Interviewer: The surface in question is one face of a long helix near the target's start, plus part of a neighbouring helix. The target is a DUF4168 domain-containing protein from Polaribacter, and the binder is an 86-residue minibinder. Here are the starting sequences.

Target: MKKVVLLVFIVLISLSTYSQKRFETAAKTTVEKMQKVISISEAEAEAIYKVELNSNKKRAEVRKENAGNKTEIQALMKEINQDKFQEIRKIIGKKKFQEWSSFLKEERSKK

Starting binder: DFKAIREAAKEFDDPEVVKIIEKIFYLYENIDDPKKAISIFEKMRSDAEKKLANGSSNKLAAKFAIMLLTLIISDLKIEDEALNDN

The predicted pose of the binder on its target:
Amino acid sequence: MKKVVLLVFIVLISLSTYSQKRFETAAKTTVEKMQKVISISEAEAEAIYKVELNSNKKRAEVRKENAGNKTEIQALMKEINQDKFQEIRKIIGKKKFQEWSSFLKEERSKK
Amino acid sequence: DFKAIREAAKEFDDPEVVKIIEKIFYLYENIDDPKKAISIFEKMRSDAEKKLANGSSNKLAAKFAIMLLTLIISDLKIEDEALNDN
């Protein structure tokens, strides 16, 4: 009993570590793509990375907290993504944000 | 940390449990595509379920593998969905 509980606890901690790593990689990939599409400074890239990482973690949190409530999940995902884009617009400004948004719209249409 | 999981697993006094844990977390750390990882882990869970149903001599190891794989598959599915929402 005690040994099993300890092992489960350590497994849960380790799963959180691997999840964090995957969310970090996804955020880094988005920033690297953005750097190729628009001109952003190193400081802007770092700020955007933090916004993307936080958004990735929040979406996973919301899915865990609201499992089984598909309508609520969809509404919260929309809100989280809208907040993310507002934060990015504040960082890079209106013109660069419009360029990035246009790239994303075009990328989605190819699907 | 994979090292911490390996050390904790040794407390079970069951080398088959230790080997299963090491294999699962090695794959978890080294497969980049969550969809591929989920597919592999679902097959491993099915294999363990078959061993348990067939009266495997080490039922503890099979039950532990099923439990651990279920947790990892659930977590990977949530992660994959969260990243696809972006």

What does that surface offer a binder?

Designer: Two kinds of chemistry. Along the first helix, the target's Leu7, Val8, Val11 and Leu15 form a greasy stripe, continued by Tyr18 and Phe23. Around its far end, and on the second helix, sit positive charges: Arg22, Arg59, Arg63 and Lys64. The binder's helices 1, 2 and 4 cover the stripe, while the end of helix 4 and the short tail after it reach the second helix. Everything here, shapes and binding effects alike, is inferred by computation; none of it has been observed in an experiment.

Interviewer: Start with glutamate 79 to arginine, on the binder's helix 4. Does that design represent an improvement in binding to the target?

Designer: No, a regression is predicted, so the starting design remains the incumbent. Glu79 forms a salt bridge with the target's Arg22, hydrogen-bonds to Ser19 and packs against Ser19 and Phe23. With arginine, the model doesn't settle on a reliable arrangement, so there are no new contacts to read. A likely reason is charge: the mutation puts a positive group where the glutamate was paired with a positive target residue.

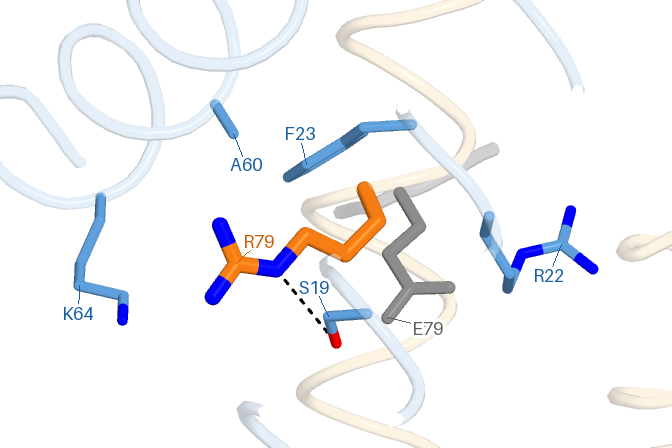
Glutamate 79 to arginine, with the old side chain in gray, the new one in orange and the target's Ser19, Arg22, Phe23, Ala60 and Lys64 in blue. These views use one predicted model apiece and draw its polar contacts as dashes; the text goes by what most predictions agree on, which may be fewer bonds.

Interviewer: Next is alanine 82 to phenylalanine, near the end of helix 4. Does binding rise?

Designer: No, it is predicted to fall, and the incumbent stays. Ala82 is small and sits close to the target's second helix, packing on Arg59 and Ala60, while its backbone hydrogen-bonds to Arg59. The phenylalanine design again has no dependable modelled pose. The ring may simply be too large for a spot that alanine fills.

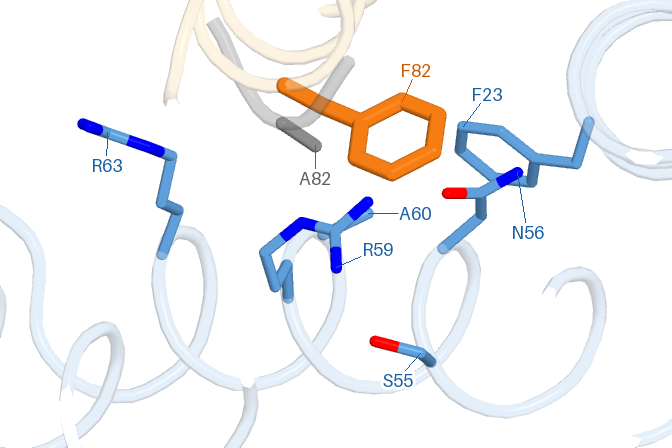
Alanine 82 to phenylalanine, laid onto the earlier design's pose, near the target's Phe23, Ser55, Asn56, Arg59, Ala60 and Arg63.

Interviewer: Alanine 4 to leucine, on helix 1: keep or toss, binding-wise?

Designer: Either; predicted binding is about the same, and the incumbent is retained. Ala4 only grazes the target's Ile10, and the leucine does no more. Extra greasy bulk probably counts for little where it finds no new partner.

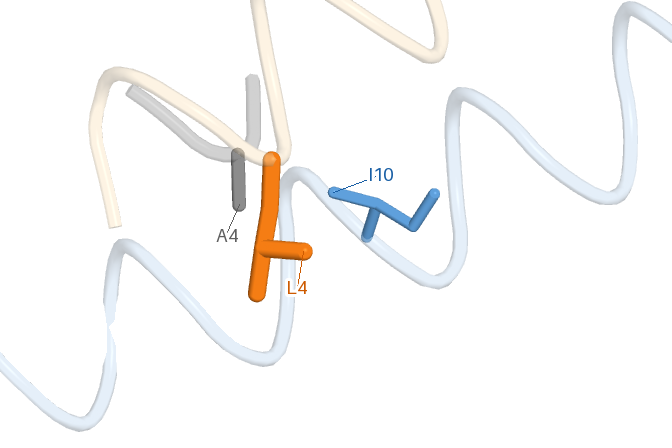
Alanine 4 to leucine, beside the target's Ile10.

Interviewer: Back to position 82, now alanine to tryptophan. Does this design enhance binding?

Designer: No, the prediction is reduced binding, and the incumbent holds. The alanine's contacts with the target's Arg59 and Ala60 are the ones at stake, and the tryptophan design gives no trustworthy pose to replace them. Size is again the plausible problem, since tryptophan is bulkier still than phenylalanine.

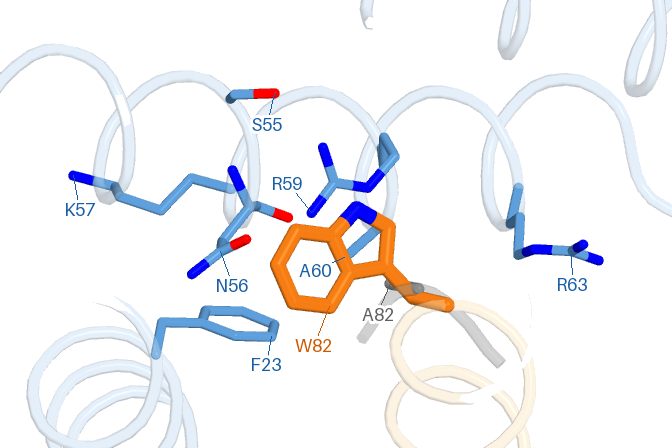
Alanine 82 to tryptophan, laid onto the earlier design's pose, near the target's Phe23, Ser55, Asn56, Lys57, Arg59, Ala60 and Arg63.

Interviewer: Aspartate 85 to serine, in the tail after helix 4. Does it outperform the incumbent?

Designer: Yes, by a large predicted margin, and it becomes the new incumbent. The contacts don't explain why. Asp85 forms a salt bridge with the target's Arg63, packs on Arg59 and Met77, and makes a backbone hydrogen bond to Asn81. Ser85 merely brushes Asn81 and Phe85. Elsewhere, the binder's Phe64 gains packing on the target's Val8 and Val11, but Glu79 loses its contacts with Ser19. On paper, that is a poor trade locally, which is a warning against judging a design by its listed contacts.

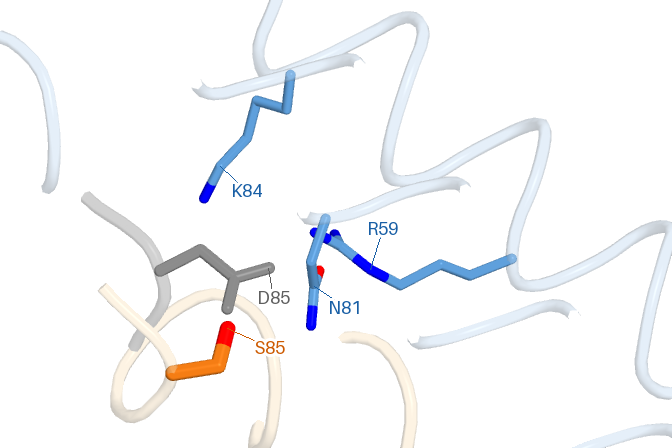
Aspartate 85 to serine, with the old binder laid onto the new pose, near the target's Arg59, Asn81 and Lys84.

Interviewer: Leucine 71 to phenylalanine, in the middle of helix 4. An improvement or not?

Designer: No, a severe regression is predicted, and the serine 85 design remains the incumbent. Leu71 packs on the target's Leu15. Phe71 keeps that contact and adds Leu12, while the binder's Asp75 loses its packing on Ser19. More greasy contact doesn't help here, perhaps because the larger ring crowds its surroundings.

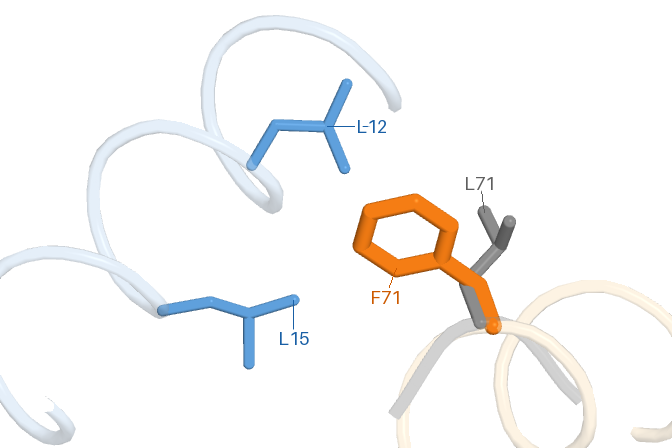
Leucine 71 to phenylalanine, with the old binder laid onto the new pose, near the target's Leu12 and Leu15.

Interviewer: Isoleucine 5 to alanine, on helix 1. Does binding rise after trimming that side chain?

Designer: Yes, it is predicted to rise, and this design takes over as the incumbent. Ile5 packs on the target's Ser14; Ala5 has only light touches with Leu7, Ile10 and Val11. Further away, Glu79 regains its hydrogen bond to Ser19, while Tyr28 loses its contacts with Arg22. One possible reading is that a smaller residue lets the helix sit more comfortably, but the mixed contacts don't prove it.

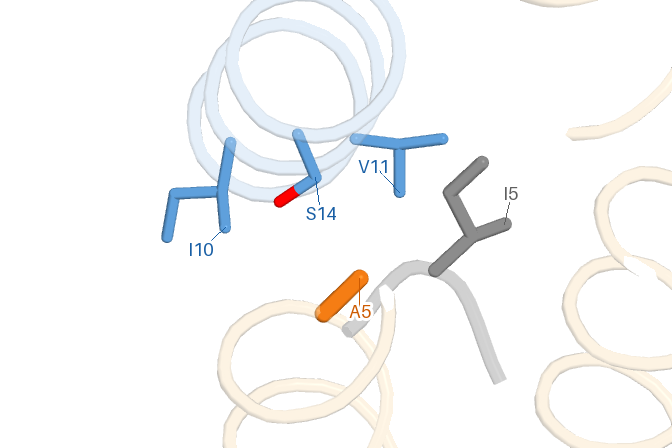
Isoleucine 5 to alanine, near the target's Ile10, Val11 and Ser14.

Interviewer: Tyrosine 28 to leucine, on helix 2: keep or toss?

Designer: Keep; binding is predicted to improve, and the leucine design is the new incumbent. In the design it replaces, Tyr28 packs on the target's Leu15 and Tyr18. Leu28 holds both and adds Ser14. A wholly nonpolar side chain plausibly suits this greasy stretch better than one carrying a hydroxyl. Ala5 also gains packing on Ile10, although Phe12 loses Leu7.

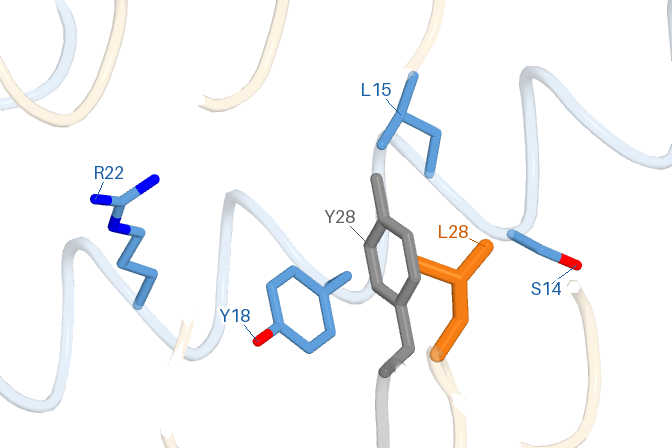
Tyrosine 28 to leucine, near the target's Ser14, Leu15, Tyr18 and Arg22.

Interviewer: Alanine 8 to glutamine, on helix 1. Does that enhance binding?

Designer: No, it is predicted to reduce binding greatly, so the incumbent is unchanged. Ala8 packs on the target's Lys3 and Leu7. Gln8 has no lasting contact with the target, and the binder's Phe64 also loses its packing on Leu7. A longer, polar side chain is probably a poor match for a place beside a leucine.

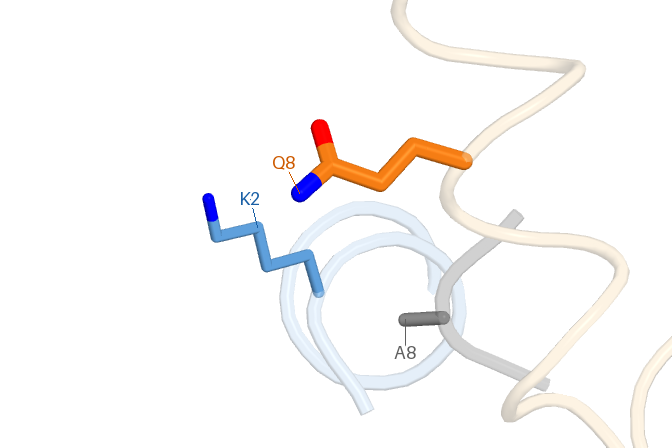
Alanine 8 to glutamine, with the old binder laid onto the new pose, near the target's Lys2.

Interviewer: Position 79 again, this time glutamate to valine. Does it outperform the incumbent?

Designer: Yes, it is predicted to, and it becomes the incumbent. Glu79 has salt bridges to the target's Arg22 and Lys64 and a hydrogen bond to Ser19. Val79 gives those up and packs on Ser19, Arg22 and Phe23. Meanwhile the binder's Asp32 gains backbone hydrogen bonds to Tyr18 and Arg22, though Asp80 loses a salt bridge with Arg22. A compact greasy side chain next to Phe23 may be worth more than the charge pairs it replaces.

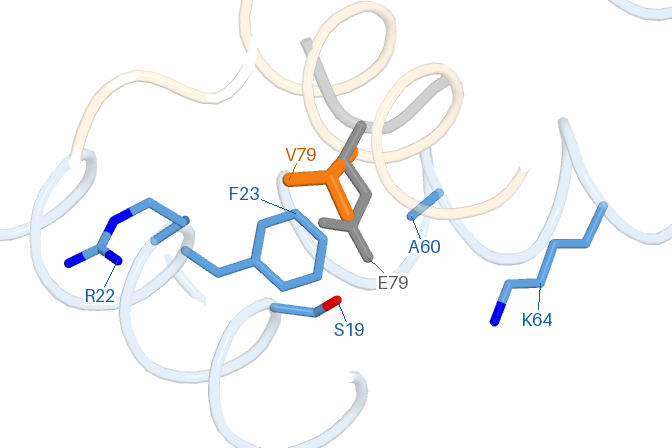
Glutamate 79 to valine, near the target's Ser19, Arg22, Phe23, Ala60 and Lys64.

Interviewer: Aspartate 32 to glutamate, in the loop after helix 2. Is that an improvement?

Designer: No; predicted binding is neither better nor worse, and the incumbent stays. Asp32 has backbone hydrogen bonds to the target's Tyr18 and Arg22, packs on Arg22 and forms a salt bridge with it. Glu32 keeps all of that except the salt bridge. The charge pair therefore seems to add little beyond what the backbone and packing already supply.

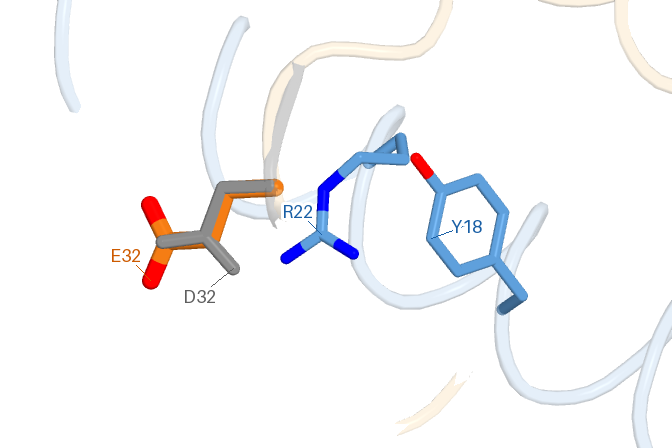
Aspartate 32 to glutamate, near the target's Tyr18 and Arg22.

Interviewer: Glutamate 81 to arginine, late in helix 4. Does binding rise?

Designer: No, it is predicted to stay flat, and the incumbent is kept. Glu81 packs on the target's Arg63 and pairs with its charge. Arg81 loses the salt bridge but still packs there. Reversing the charge next to an arginine might be expected to hurt, so that remaining packing may compensate.

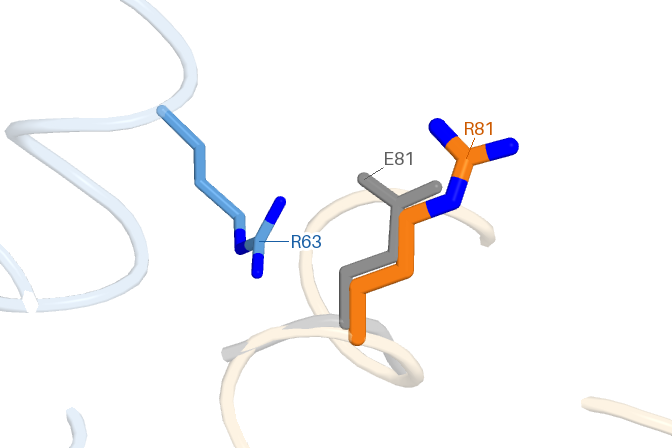
Glutamate 81 to arginine, near the target's Arg63.

Interviewer: Asparagine 86 to tyrosine, at the very end of the chain: keep or toss?

Designer: Toss; binding is predicted to worsen, and the incumbent stands. Asn86 packs on the target's Arg59. Tyr86 loses that and makes only glancing contact with Asn81 and Lys84. The aromatic ring apparently finds no good resting place here.

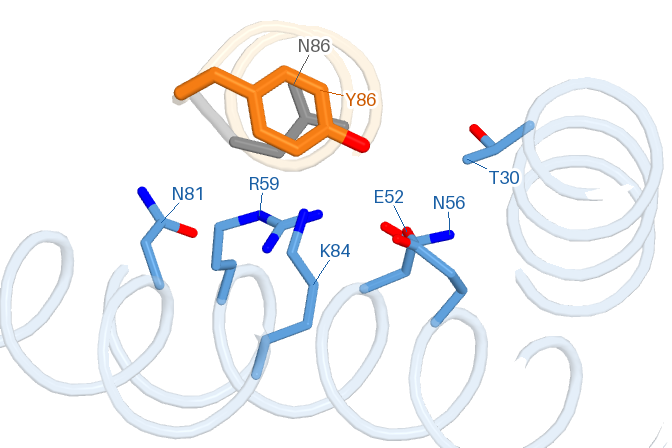
Asparagine 86 to tyrosine, near the target's Thr30, Glu52, Asn56, Arg59, Asn81 and Lys84.

Interviewer: Isoleucine 31 to tryptophan, in the loop beside Asp32. Does it enhance binding?

Designer: No, reduced binding is predicted, and the incumbent remains. Ile31 contributes a backbone hydrogen bond to the target's Tyr18. In the tryptophan design, that bond goes to Arg22 instead and the side chain packs on Lys21. Asp32 loses its backbone bond to Arg22, and Leu28 loses Leu15. The large side chain probably disturbs a loop that holds on largely through its backbone.

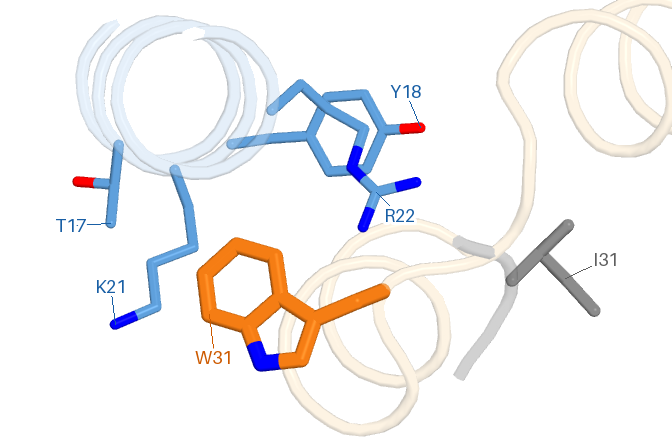
Isoleucine 31 to tryptophan, with the old binder laid onto the new pose, near the target's Thr17, Tyr18, Lys21 and Arg22.

Interviewer: Asparagine 86 to glutamine. Does this one outperform the incumbent?

Designer: No, the two are predicted to perform alike, so the incumbent stays. Gln86 keeps the packing on the target's Arg59 and adds a hydrogen bond to it. At the chain's end, that extra bond may be worth little.

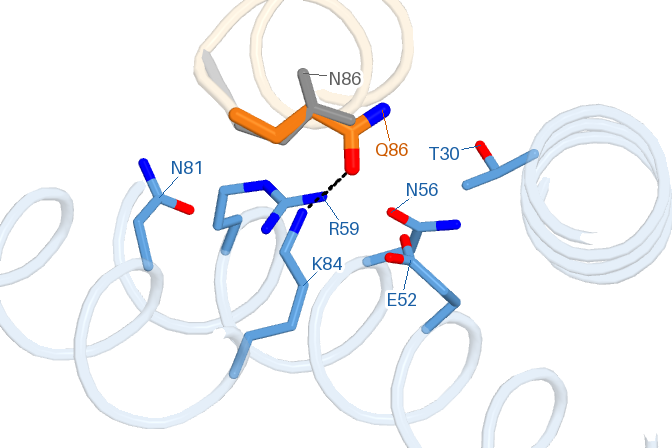
Asparagine 86 to glutamine, near the target's Thr30, Glu52, Asn56, Arg59, Asn81 and Lys84.

Interviewer: Isoleucine 21 to methionine, on helix 2. An improvement?

Designer: No; the prediction is no real change either way, and the incumbent is retained. Ile21 packs on the target's Leu7, and Met21 reaches Val11 as well. Against that, Glu11 loses its salt bridge with Lys3 and Ala5 its packing on Ile10. Both side chains are greasy, which fits the even result.

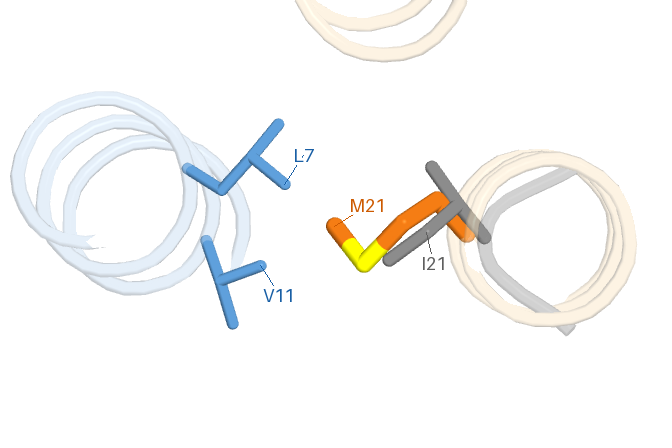
Isoleucine 21 to methionine, near the target's Leu7 and Val11.

Interviewer: Alanine 82 to asparagine, a smaller step than the aromatics. Does binding rise?

Designer: No, it is predicted to fall, and the incumbent holds. Locally, Asn82 looks busier: its side chain hydrogen-bonds to the target's Arg59 and to the backbone of Asn56 and Ala60. But the binder's own backbone bond to Arg59 is gone, as is Ser85's to Asn81. Even a modest polar group may disturb this close fit.

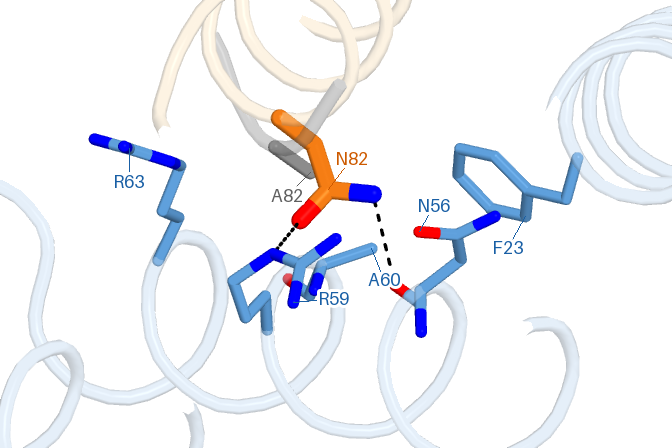
Alanine 82 to asparagine, near the target's Phe23, Asn56, Arg59, Ala60 and Arg63.

Interviewer: Leucine 28 to tyrosine, which restores the original residue: keep or toss?

Designer: Toss; binding is predicted to worsen, and the incumbent keeps its leucine. Tyr28 still packs on the target's Leu15 and Tyr18 but loses Ser14. Phe2 picks up some packing, while Ile21 loses Leu7. This agrees with the earlier exchange, now with valine at 79: the greasy side chain is favored.

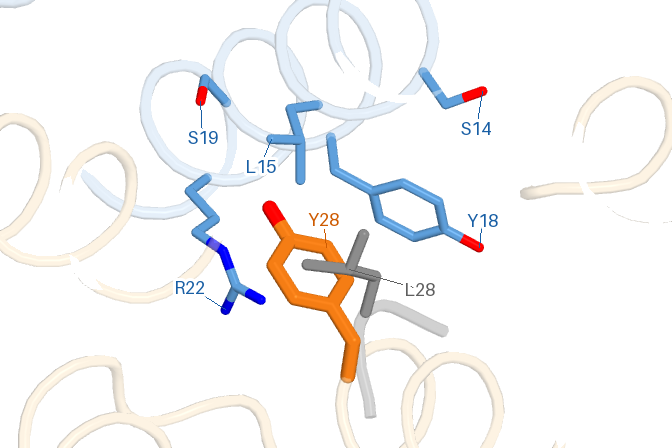
Leucine 28 to tyrosine, near the target's Ser14, Leu15, Tyr18, Ser19 and Arg22.

Interviewer: And aspartate 75 to proline, within helix 4. Does it enhance binding?

Designer: No, it is predicted to reduce binding, and the incumbent stays. Asp75 packs on the target's Leu15 and forms a salt bridge with Lys64. Pro75 has no charge to offer and only skims Leu15. Proline also tends to disrupt helices, which may add to the loss.

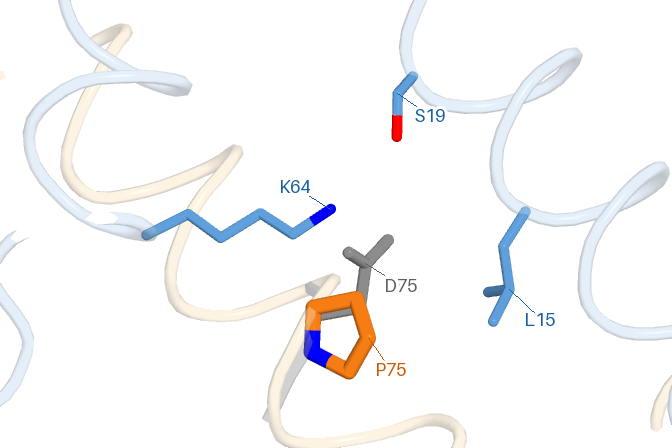
Aspartate 75 to proline, near the target's Leu15, Ser19 and Lys64.

Interviewer: Where does that leave the best design?

Designer: With the valine 79 design, which carries four mutations: isoleucine 5 to alanine, tyrosine 28 to leucine, glutamate 79 to valine and aspartate 85 to serine. It is predicted to bind far better than the start.

Final binder: DFKAAREAAKEFDDPEVVKIIEKIFYLLENIDDPKKAISIFEKMRSDAEKKLANGSSNKLAAKFAIMLLTLIISDLKIVDEALNSN

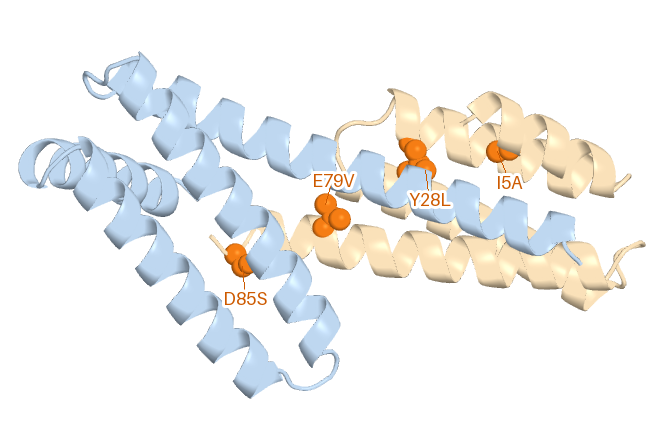
The whole final complex, with the target in pale blue, the binder in pale orange and the side chains that differ from the start as orange spheres.

Interviewer: So what does this target want from a binder?

Designer: The predictions favor greasy side chains along the stripe. Binder residues Phe64, Leu68, Leu71 and Ile72 line it from helix 4, and Ile21, Phe25 and Leu28 from helix 2. Leucine beats tyrosine at 28, and valine beats glutamate at 79, beside the target's Phe23. Greasy doesn't mean big, though: phenylalanine at 71 is heavily disfavored, and alanine is preferred to isoleucine at 5.

Position 82 should stay alanine, since phenylalanine, tryptophan and asparagine all fare worse there. Position 8 also favors alanine over glutamine. In the loop, Ile31 and Asp32 offer backbone hydrogen bonds, and tryptophan at 31 is best avoided.

Charge needs more caution. Arginine at 79 is disfavored, yet arginine at 81 is tolerated, and losing the salt bridge at 32 costs nothing noticeable. Asp75 is worth keeping over proline, though that comparison can't separate lost charge from a disturbed helix. In the tail, serine at 85 is strongly favored for reasons the contacts leave open, while 86 accepts asparagine or glutamine but not tyrosine.